# Side-chain changes in a minibinder against a Deinococcales glycerophosphoryl diester phosphodiesterase

The target was glycerophosphoryl diester phosphodiesterase from Deinococcales.

Target sequence: MLLLGHRGTPLTHTENTLPGFQAALEAGLGGVELDVQPTRDGRFVVMHDAHLPDGRLIQALTQQEIQRESPEVPTLEAVLEWLTPRLEVTVNVELKNDHGANDGRERRLVEVLNRFPVRERIVISCFHPLSLLRLRAADPSYRLGYLYAEGAGPALLHRIVPLMPLYSLNPHHSLVSYDMVRRAHARGLKVMPWTVNDPQVASRLARWGVDGLIGDRPEVLLEAARAAKTGVDV

Starting minibinder sequence: GVIERAVRYARKHGVPEDQIDALVELHDELEADGEEGAEDLAALEDMLQQLLEDDEPEVFKRLVAVVAEYMKMKRQQ

Backbone model:
């Protein structure tokens, strides 16, 4: 079972930063999930929101301007350098594109990722189906995950998008059932729920045979995975 | 509307007619569902509209192939 720290370890370290990523690994997790935002110059920074804490829109700034003025915000390249020597670490990269904008961000993300020897350790996840289609067209070798939640799009999409050539379904944990996991596995799809912070939910999902868990609390994820291997409820 | 433009674009780029038929069938079913299908119809039409504007045939063809697979599976249930 793959256990990923959501934005690293946001309950003990600043989210989406290298110290938090390192802390997730030291806790015993198999990797991290992080968010990338496109900059004006076709590069990326690691940040959940489209704007910096001071209110400036990330896509209106170059990567260099952000590094100079907000050095606490990592570049994607800095994270990929950190990842390069860590051969057993998986990183789930969430590409933000809430409105499905066709501004080249999918192609640019693949171009940045291709500069590093990390392909087999990356999963690219998106909420927007057009981004998944564009990513697949840009480089068919990357593993893709479909992010979705209740109310985050029409019901049709939840039925159609899983038929795309995907690696995983990344549902909000409340949408997961035993039957859903069985149907996903019958199609060769992994199931990677988020954001799993409740120990009882983590235990149930792990026993249903999900392929991984994404959460803020490393101890909760580790205990659920351990108990599922021994057949003991957590 | 957008479905007629999508059909012409699909033929121009060599999409098989059975896949085009499946796309039209899905669109027709969503229209017939009225309010219950309205969100789904809007989502389908928005994706088609954006793909037509992008003029990226490979991405468009992938969506139509997924719709065709969906309609095939739906008919077997």
């Amino acid at each position: 079972m793959l256990l990923l720290g959501h934005r690293g370890t946001p309950l003990t370290h600043t989210e989406n930063t290298l110290p938090g990523f390192q802390a997730a690994l030291e806790a015993g997790l198999g990797g991290v999930e992080l968010d990338v935002q496109p900059t004006r110059d076709g590069r990326f920074v690691v940040m959940h929101d489209a704007h910096l804490p001071d209110g400036r829109l990330i896509q209106a700034l170059t990567q260099q301007e952000i590094q100079r003025e907000s050095p606490e915000v990592p570049t994607l390249e800095a994270v990929l350098e950190w990842l390069t020597p860590r051969l057993e670490v998986t990183v789930n990269v969430e590409l933000k594109n809430d409105h499905g904008a066709n501004d080249g961000r999918e192609r640019r993300l693949v171009e940045v990722l291709n500069r590093f020897p990390v392909r087999e350790r990356i999963v690219i996840s998106c909420f927007h189906p057009l981004s998944l289609l564009r990513l697949r067209a840009a480089d068919p070798s990357y593993r893709l995950g479909y992010l979705y939640a209740e109310g985050a799009g029409p019901a049709l999409l939840h039925r159609i998008v899983p038929l795309m050539p995907l690696y995983s379904l990344n549902p909000h944990h409340s949408l997961v059932s035993y039957d859903m996991v069985r149907r996903a596995h019958a199609r060769g799809l992994k199931v990677m729920p988020w954001t799993v912070n409740d120990p009882q939910v983590a235990s149930r999902l792990a026993r249903w045979g999900v392929d991984g868990l994404i959460g803020d609390r490393p101890e909760v994820l580790l205990e659920a995975a351990r108990a599922a291997k021994t057949g003991v409820d957590v | 509307g957008v479905i007629e433009r999508a059909v012409r674009y699909a033929r121009k780029h060599g999409v098989p007619e059975d896949q085009i038929d499946a796309l039209v069938e899905l669109h027709d079913e969503l229209e017939a569902d009225g309010e219950e299908g309205a969100e789904d119809l809007a989502a389908l039409e928005d994706m088609l509209q954006q793909l037509l504007e992008d003029d990226e045939p490979e991405v468009f063809k992938r969506l139509v192939a997924v719709v065709a697979e969906y309609m095939k599976m739906k008919r077997q249930q």

All structures and effects on binding described here were a prediction model's estimates, presumably reasonable but not measured.

## V59Y

The first design put tyrosine in place of V59, which lay in the binder's fourth helix against target L133. Computed binding stayed about level, and the starting design was retained. The tyrosine rested on target R134 and A137, while binder R62 replaced L63 against target L133, and binder E56 gained a hydrogen bond to target N102. The larger side chain seemed to redistribute contacts without net benefit.

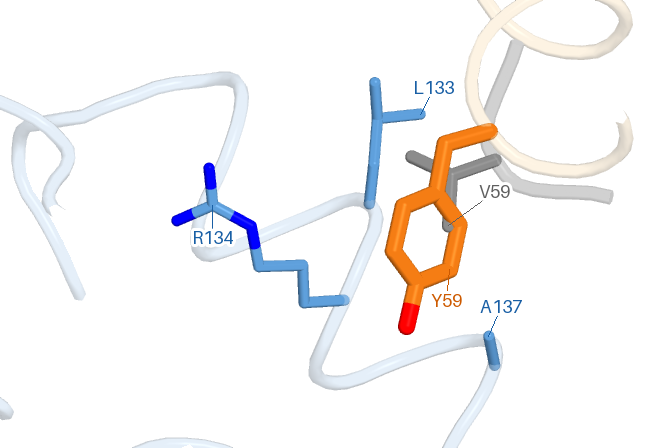
V59Y, with the old side chain in gray, the new one in orange, and target L133, R134 and A137 in blue. Throughout, dashed lines are the polar contacts of just the one model drawn; only those that persist from model to model count as bonds in the text.

## Q50H

Binder Q50, in the third helix, touched target L130 and hydrogen-bonded to the backbone of target G100. With histidine there, the design ranked about the same as the start and was set aside. H50 kept the L130 contact but not the hydrogen bond, and binder E56 took over D54's polar links to target N102 and R134. These shifts may have roughly balanced out.

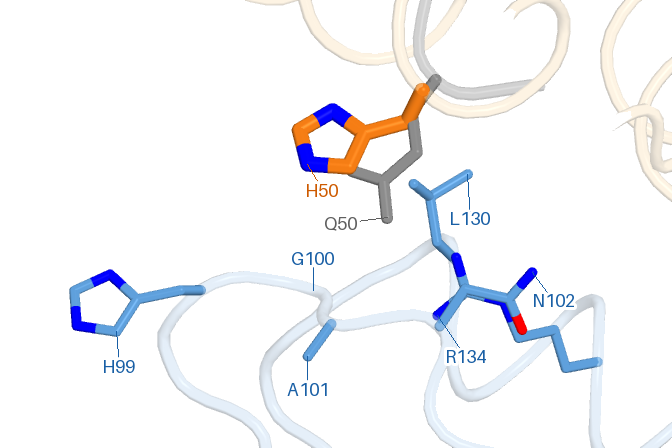
Q50H beside target G100, N102, L130 and R134.

## E69K

Lysine reversed the charge of binder E69, a fourth-helix residue lying against target L163. Predicted binding hardly moved, so glutamate stayed. K69 still touched L163, and binder E56 gained a hydrogen bond to target N102. The contact at position 69 probably relied on the aliphatic stem that both side chains share.

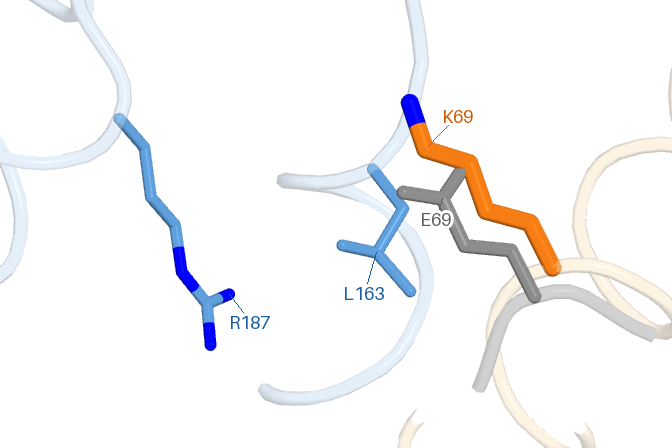
E69K near target L163 and R187.

## Q50F

Phenylalanine was next tried at binder Q50, the neighbor of target L130 and the G100 backbone. This design scored below the start and was dropped. Like histidine, F50 kept the leucine contact and lost the hydrogen bond, so that loss alone could not explain the result. A wholly nonpolar ring may have been less suitable beside the target loop's polar backbone.

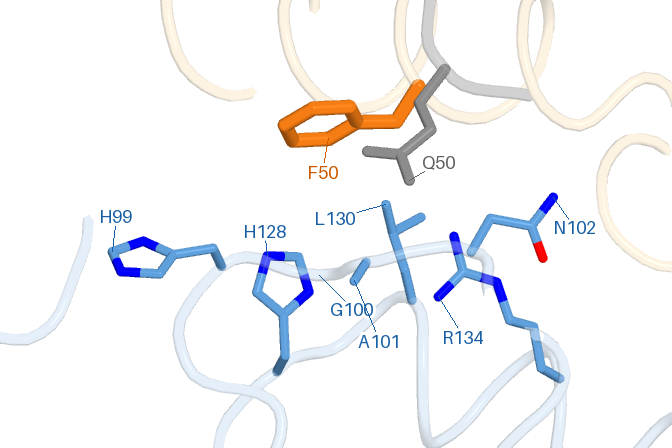
Q50F with target L130 and the loop from H99 to N102.

## V66I and K74V

Two changes were made together in the binder's fourth helix. V66, which sat against target I160, L163 and M164, became isoleucine, and K74, which had no lasting target contact, became valine. Computed binding went up, making this the best design so far.

I66 touched the same hydrophobic residues, and V74 still had no stable partner on the target. Binder E56 gained a salt bridge to target R134, while D54 lost its hydrogen bond to target N102. Isoleucine's extra carbon plausibly filled the hydrophobic patch better, but neither change was tested alone, and both were carried forward.

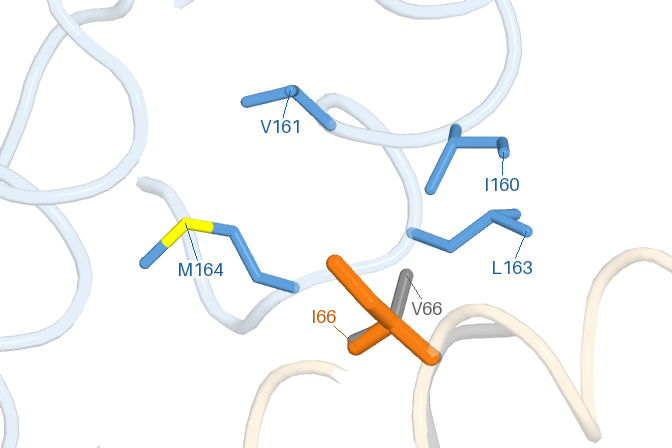
V66I against target I160, V161, L163 and M164.

## V59A

Binder V59, now touching target L133 and R134, was shortened to alanine. The design ranked far worse than the best so far, and valine was kept. A59 reached only L133, although binder D54 regained its hydrogen bond to target N102. Since tyrosine had been tolerated earlier, the position appeared to need some minimum bulk.

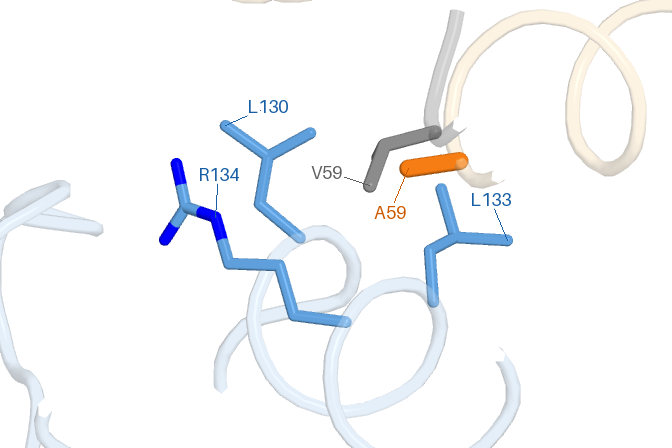
V59A beside target L130, L133 and R134.

## E56L and L63I

Binder E56, in the loop between the third and fourth helices, touched target N102 and paired with R134. It became leucine, while binder L63, which rested on target L133, became isoleucine. By the model, this design was much less likely to bind, and neither change was kept. The binder could not be placed reliably, leaving no contacts to interpret. Loss of the salt bridge, a poorly fitting branched side chain in the helix, or both could have been responsible.

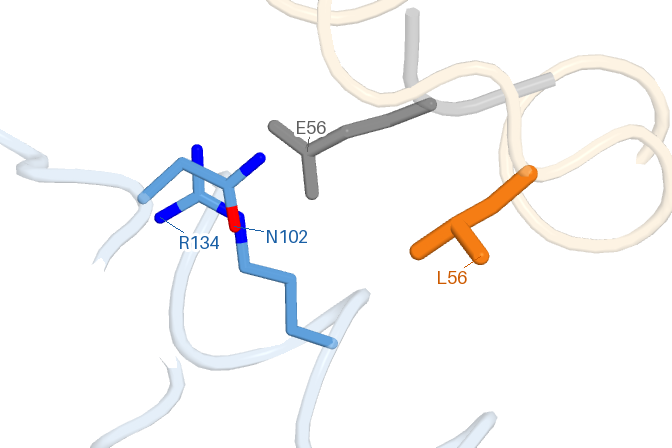
E56L with target N102 and R134.

## A43F

Phenylalanine replaced A43, a small residue of the binder's third helix that met target P154. Computed binding went down, so alanine remained. The ring reached target L156 and L157 as well as P154, but binder E56 lost its salt bridge to target R134, while D54 regained its bond to target N102. The bulk may have shifted the binder, buying local contact at a cost elsewhere.

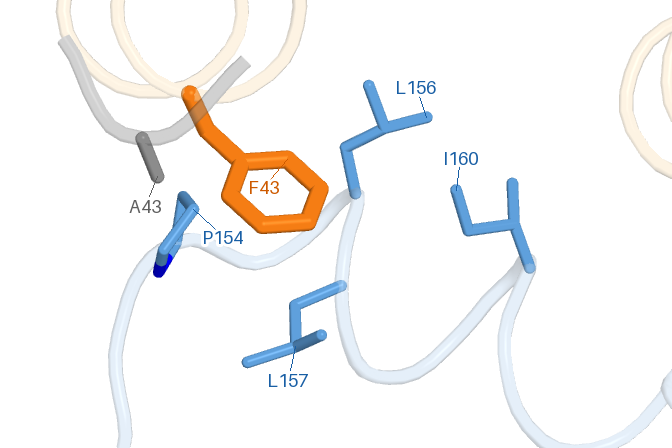
A43F among target P154, L156, L157 and I160.

## E56R

Binder E56, the partner of target N102 and R134, was changed on its own to arginine. The design scored far below the best so far and was discarded. R56 lost both contacts and lay near the positively charged target R107, though binder D54 again hydrogen-bonded to N102. An attraction had probably been exchanged for a repulsion.

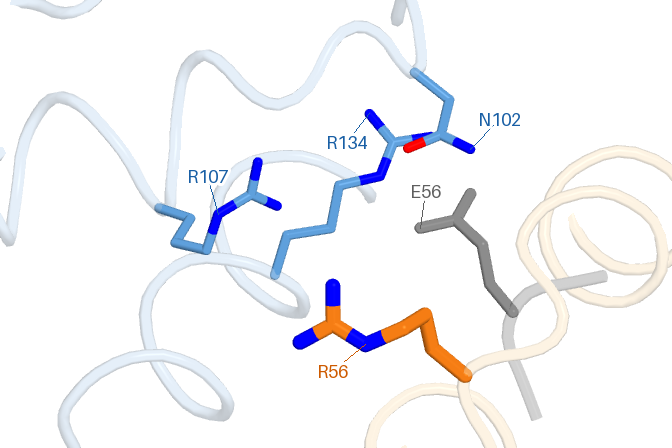
E56R near target N102, R107 and R134.

## M73E

Toward the end of the binder's fourth helix, M73 leaned on target L163. With glutamate in its place, the design ranked better and became the best so far. E73 gave up the leucine contact and formed a salt bridge with target R187. The charge pair was presumably worth more, particularly as binder I66, E69 and Y70 already covered L163.

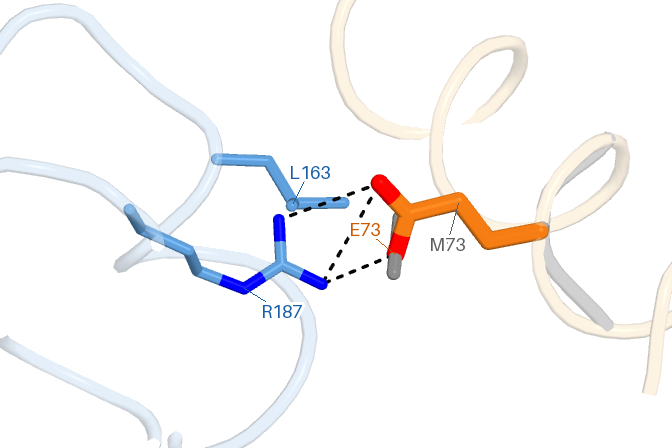
M73E with target L163 and R187.

## E56K

Lysine was substituted for binder E56, which at this stage hydrogen-bonded to target N102 and bridged to R134. Computed binding fell steeply, and the change was rejected. K56 held no steady contact with the target, and binder D54 picked up both polar links. Together with the arginine result, this suggested that a positive charge did not suit this basic region, and that D54 could not compensate.

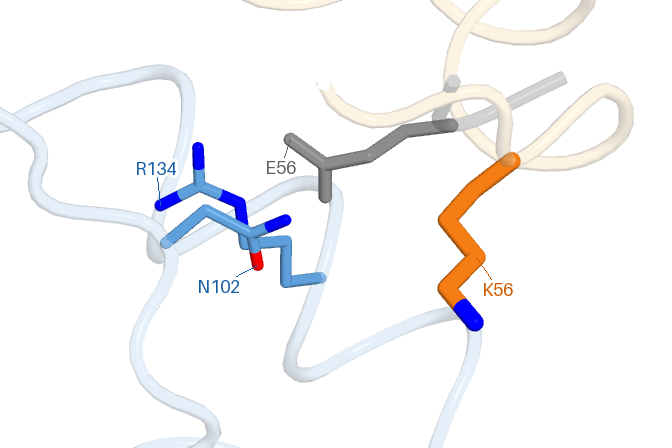
E56K beside target N102 and R134.

## E56H and L63Q

The next design placed histidine at binder E56, next to target N102 and R134, and glutamine at binder L63, next to target L133. It ranked far worse than the best design so far and was not pursued. The model found no dependable binding arrangement. Removing the acid and making a hydrophobic contact polar were both plausible causes, but their effects could not be separated.

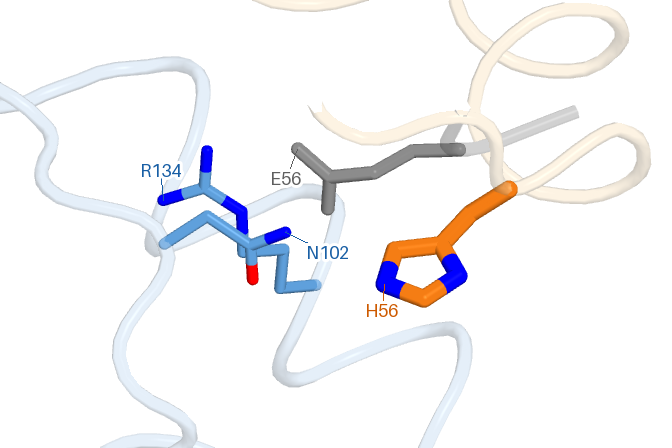
E56H laid onto the earlier design's pose, with target N102 and R134.

## D54M and Y70W

Binder D54, which touched target N102 from the third helix, became methionine. Binder Y70, which lay on target L156, I160 and L163 from the fourth helix and hydrogen-bonded to R159, became tryptophan. The model made this design far less likely to bind, and both changes were abandoned. Its placement was too uncertain to show why. Tryptophan lacks tyrosine's hydroxyl and might have crowded the site, but methionine beside a polar loop could also have contributed.

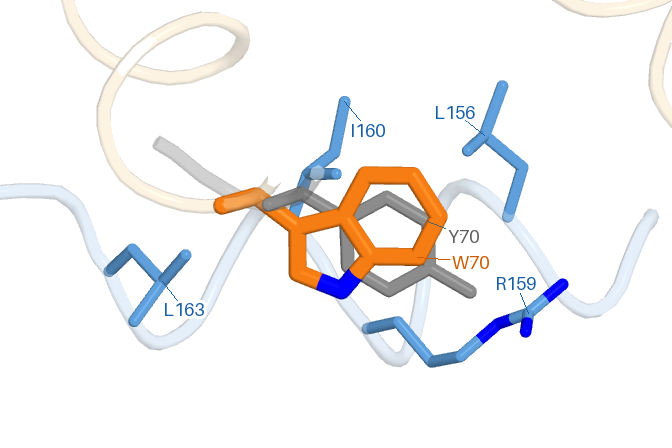
Y70W among target L156, R159, I160 and L163.

## D54N

Binder D54, still resting on target N102, was changed to asparagine, which has a similar shape but no charge. The design scored above the best so far and replaced it. N54 kept the N102 contact, and binder D40 gained one with target P154. These small differences did not clearly explain the gain. With binder E56 already paired to target R134, a second acid nearby may have been unfavorable.

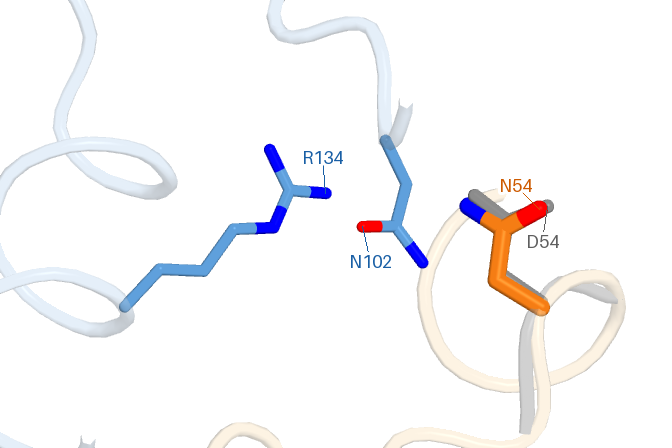
D54N next to target N102 and R134.

## E69Y

Tyrosine replaced binder E69, which lay against target L163. Computed binding went down, and glutamate was retained. Y69 still touched L163, but its neighbor Y70 no longer rested against target R159. As lysine had been tolerated here earlier, disturbance by the bulky ring was a likelier cause than loss of the negative charge.

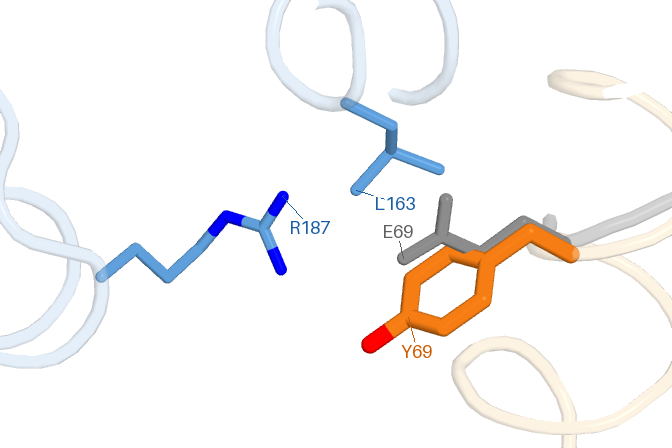
E69Y near target L163 and R187.

## The design with D54N, V66I, M73E and K74V

The best design overall carried D54N, V66I, M73E and K74V. It ranked far better than the start, and its interface was predicted with confidence.

Final sequence: GVIERAVRYARKHGVPEDQIDALVELHDELEADGEEGAEDLAALEDMLQQLLENDEPEVFKRLVAIVAEYMKEVRQQ

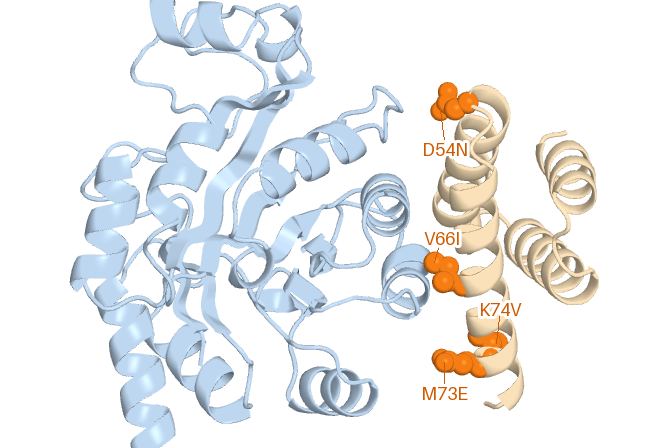
The whole final complex, with the target in pale blue, the binder in pale orange, and side chains that differ from the start as orange spheres.

## What the predictions favored against this target

The predictions favored a hydrophobic binder face bordered by specific polar contacts. Binder M47 and L51 covered the area around target L130, V59 and L63 met target L133, and I66 and Y70 lay over target I160 and L163. Binder D40 hydrogen-bonded to the backbone of target A155 and L156. D40, M47 and L51 were never varied, so their roles rested on modelled contacts alone. Position 59 appeared to need at least valine's bulk, and isoleucine at 66 was favored only as tested, alongside K74V.

Among the binder's polar positions, the model preferred glutamate at 56 facing target R134, glutamate at 73 facing target R187, and neutral asparagine at 54 beside target N102. Position 50 accepted glutamine or histidine.

The single changes most strongly disfavored were a positive charge at binder position 56 and alanine at 59. Phenylalanine at 43 or 50 and tyrosine at 69 also lowered computed binding, despite keeping or adding hydrophobic contacts. The paired changes at 56 and 63, and at 54 and 70, lowered it greatly, which made retaining L63 and Y70 the cautious choice, although neither was tested alone.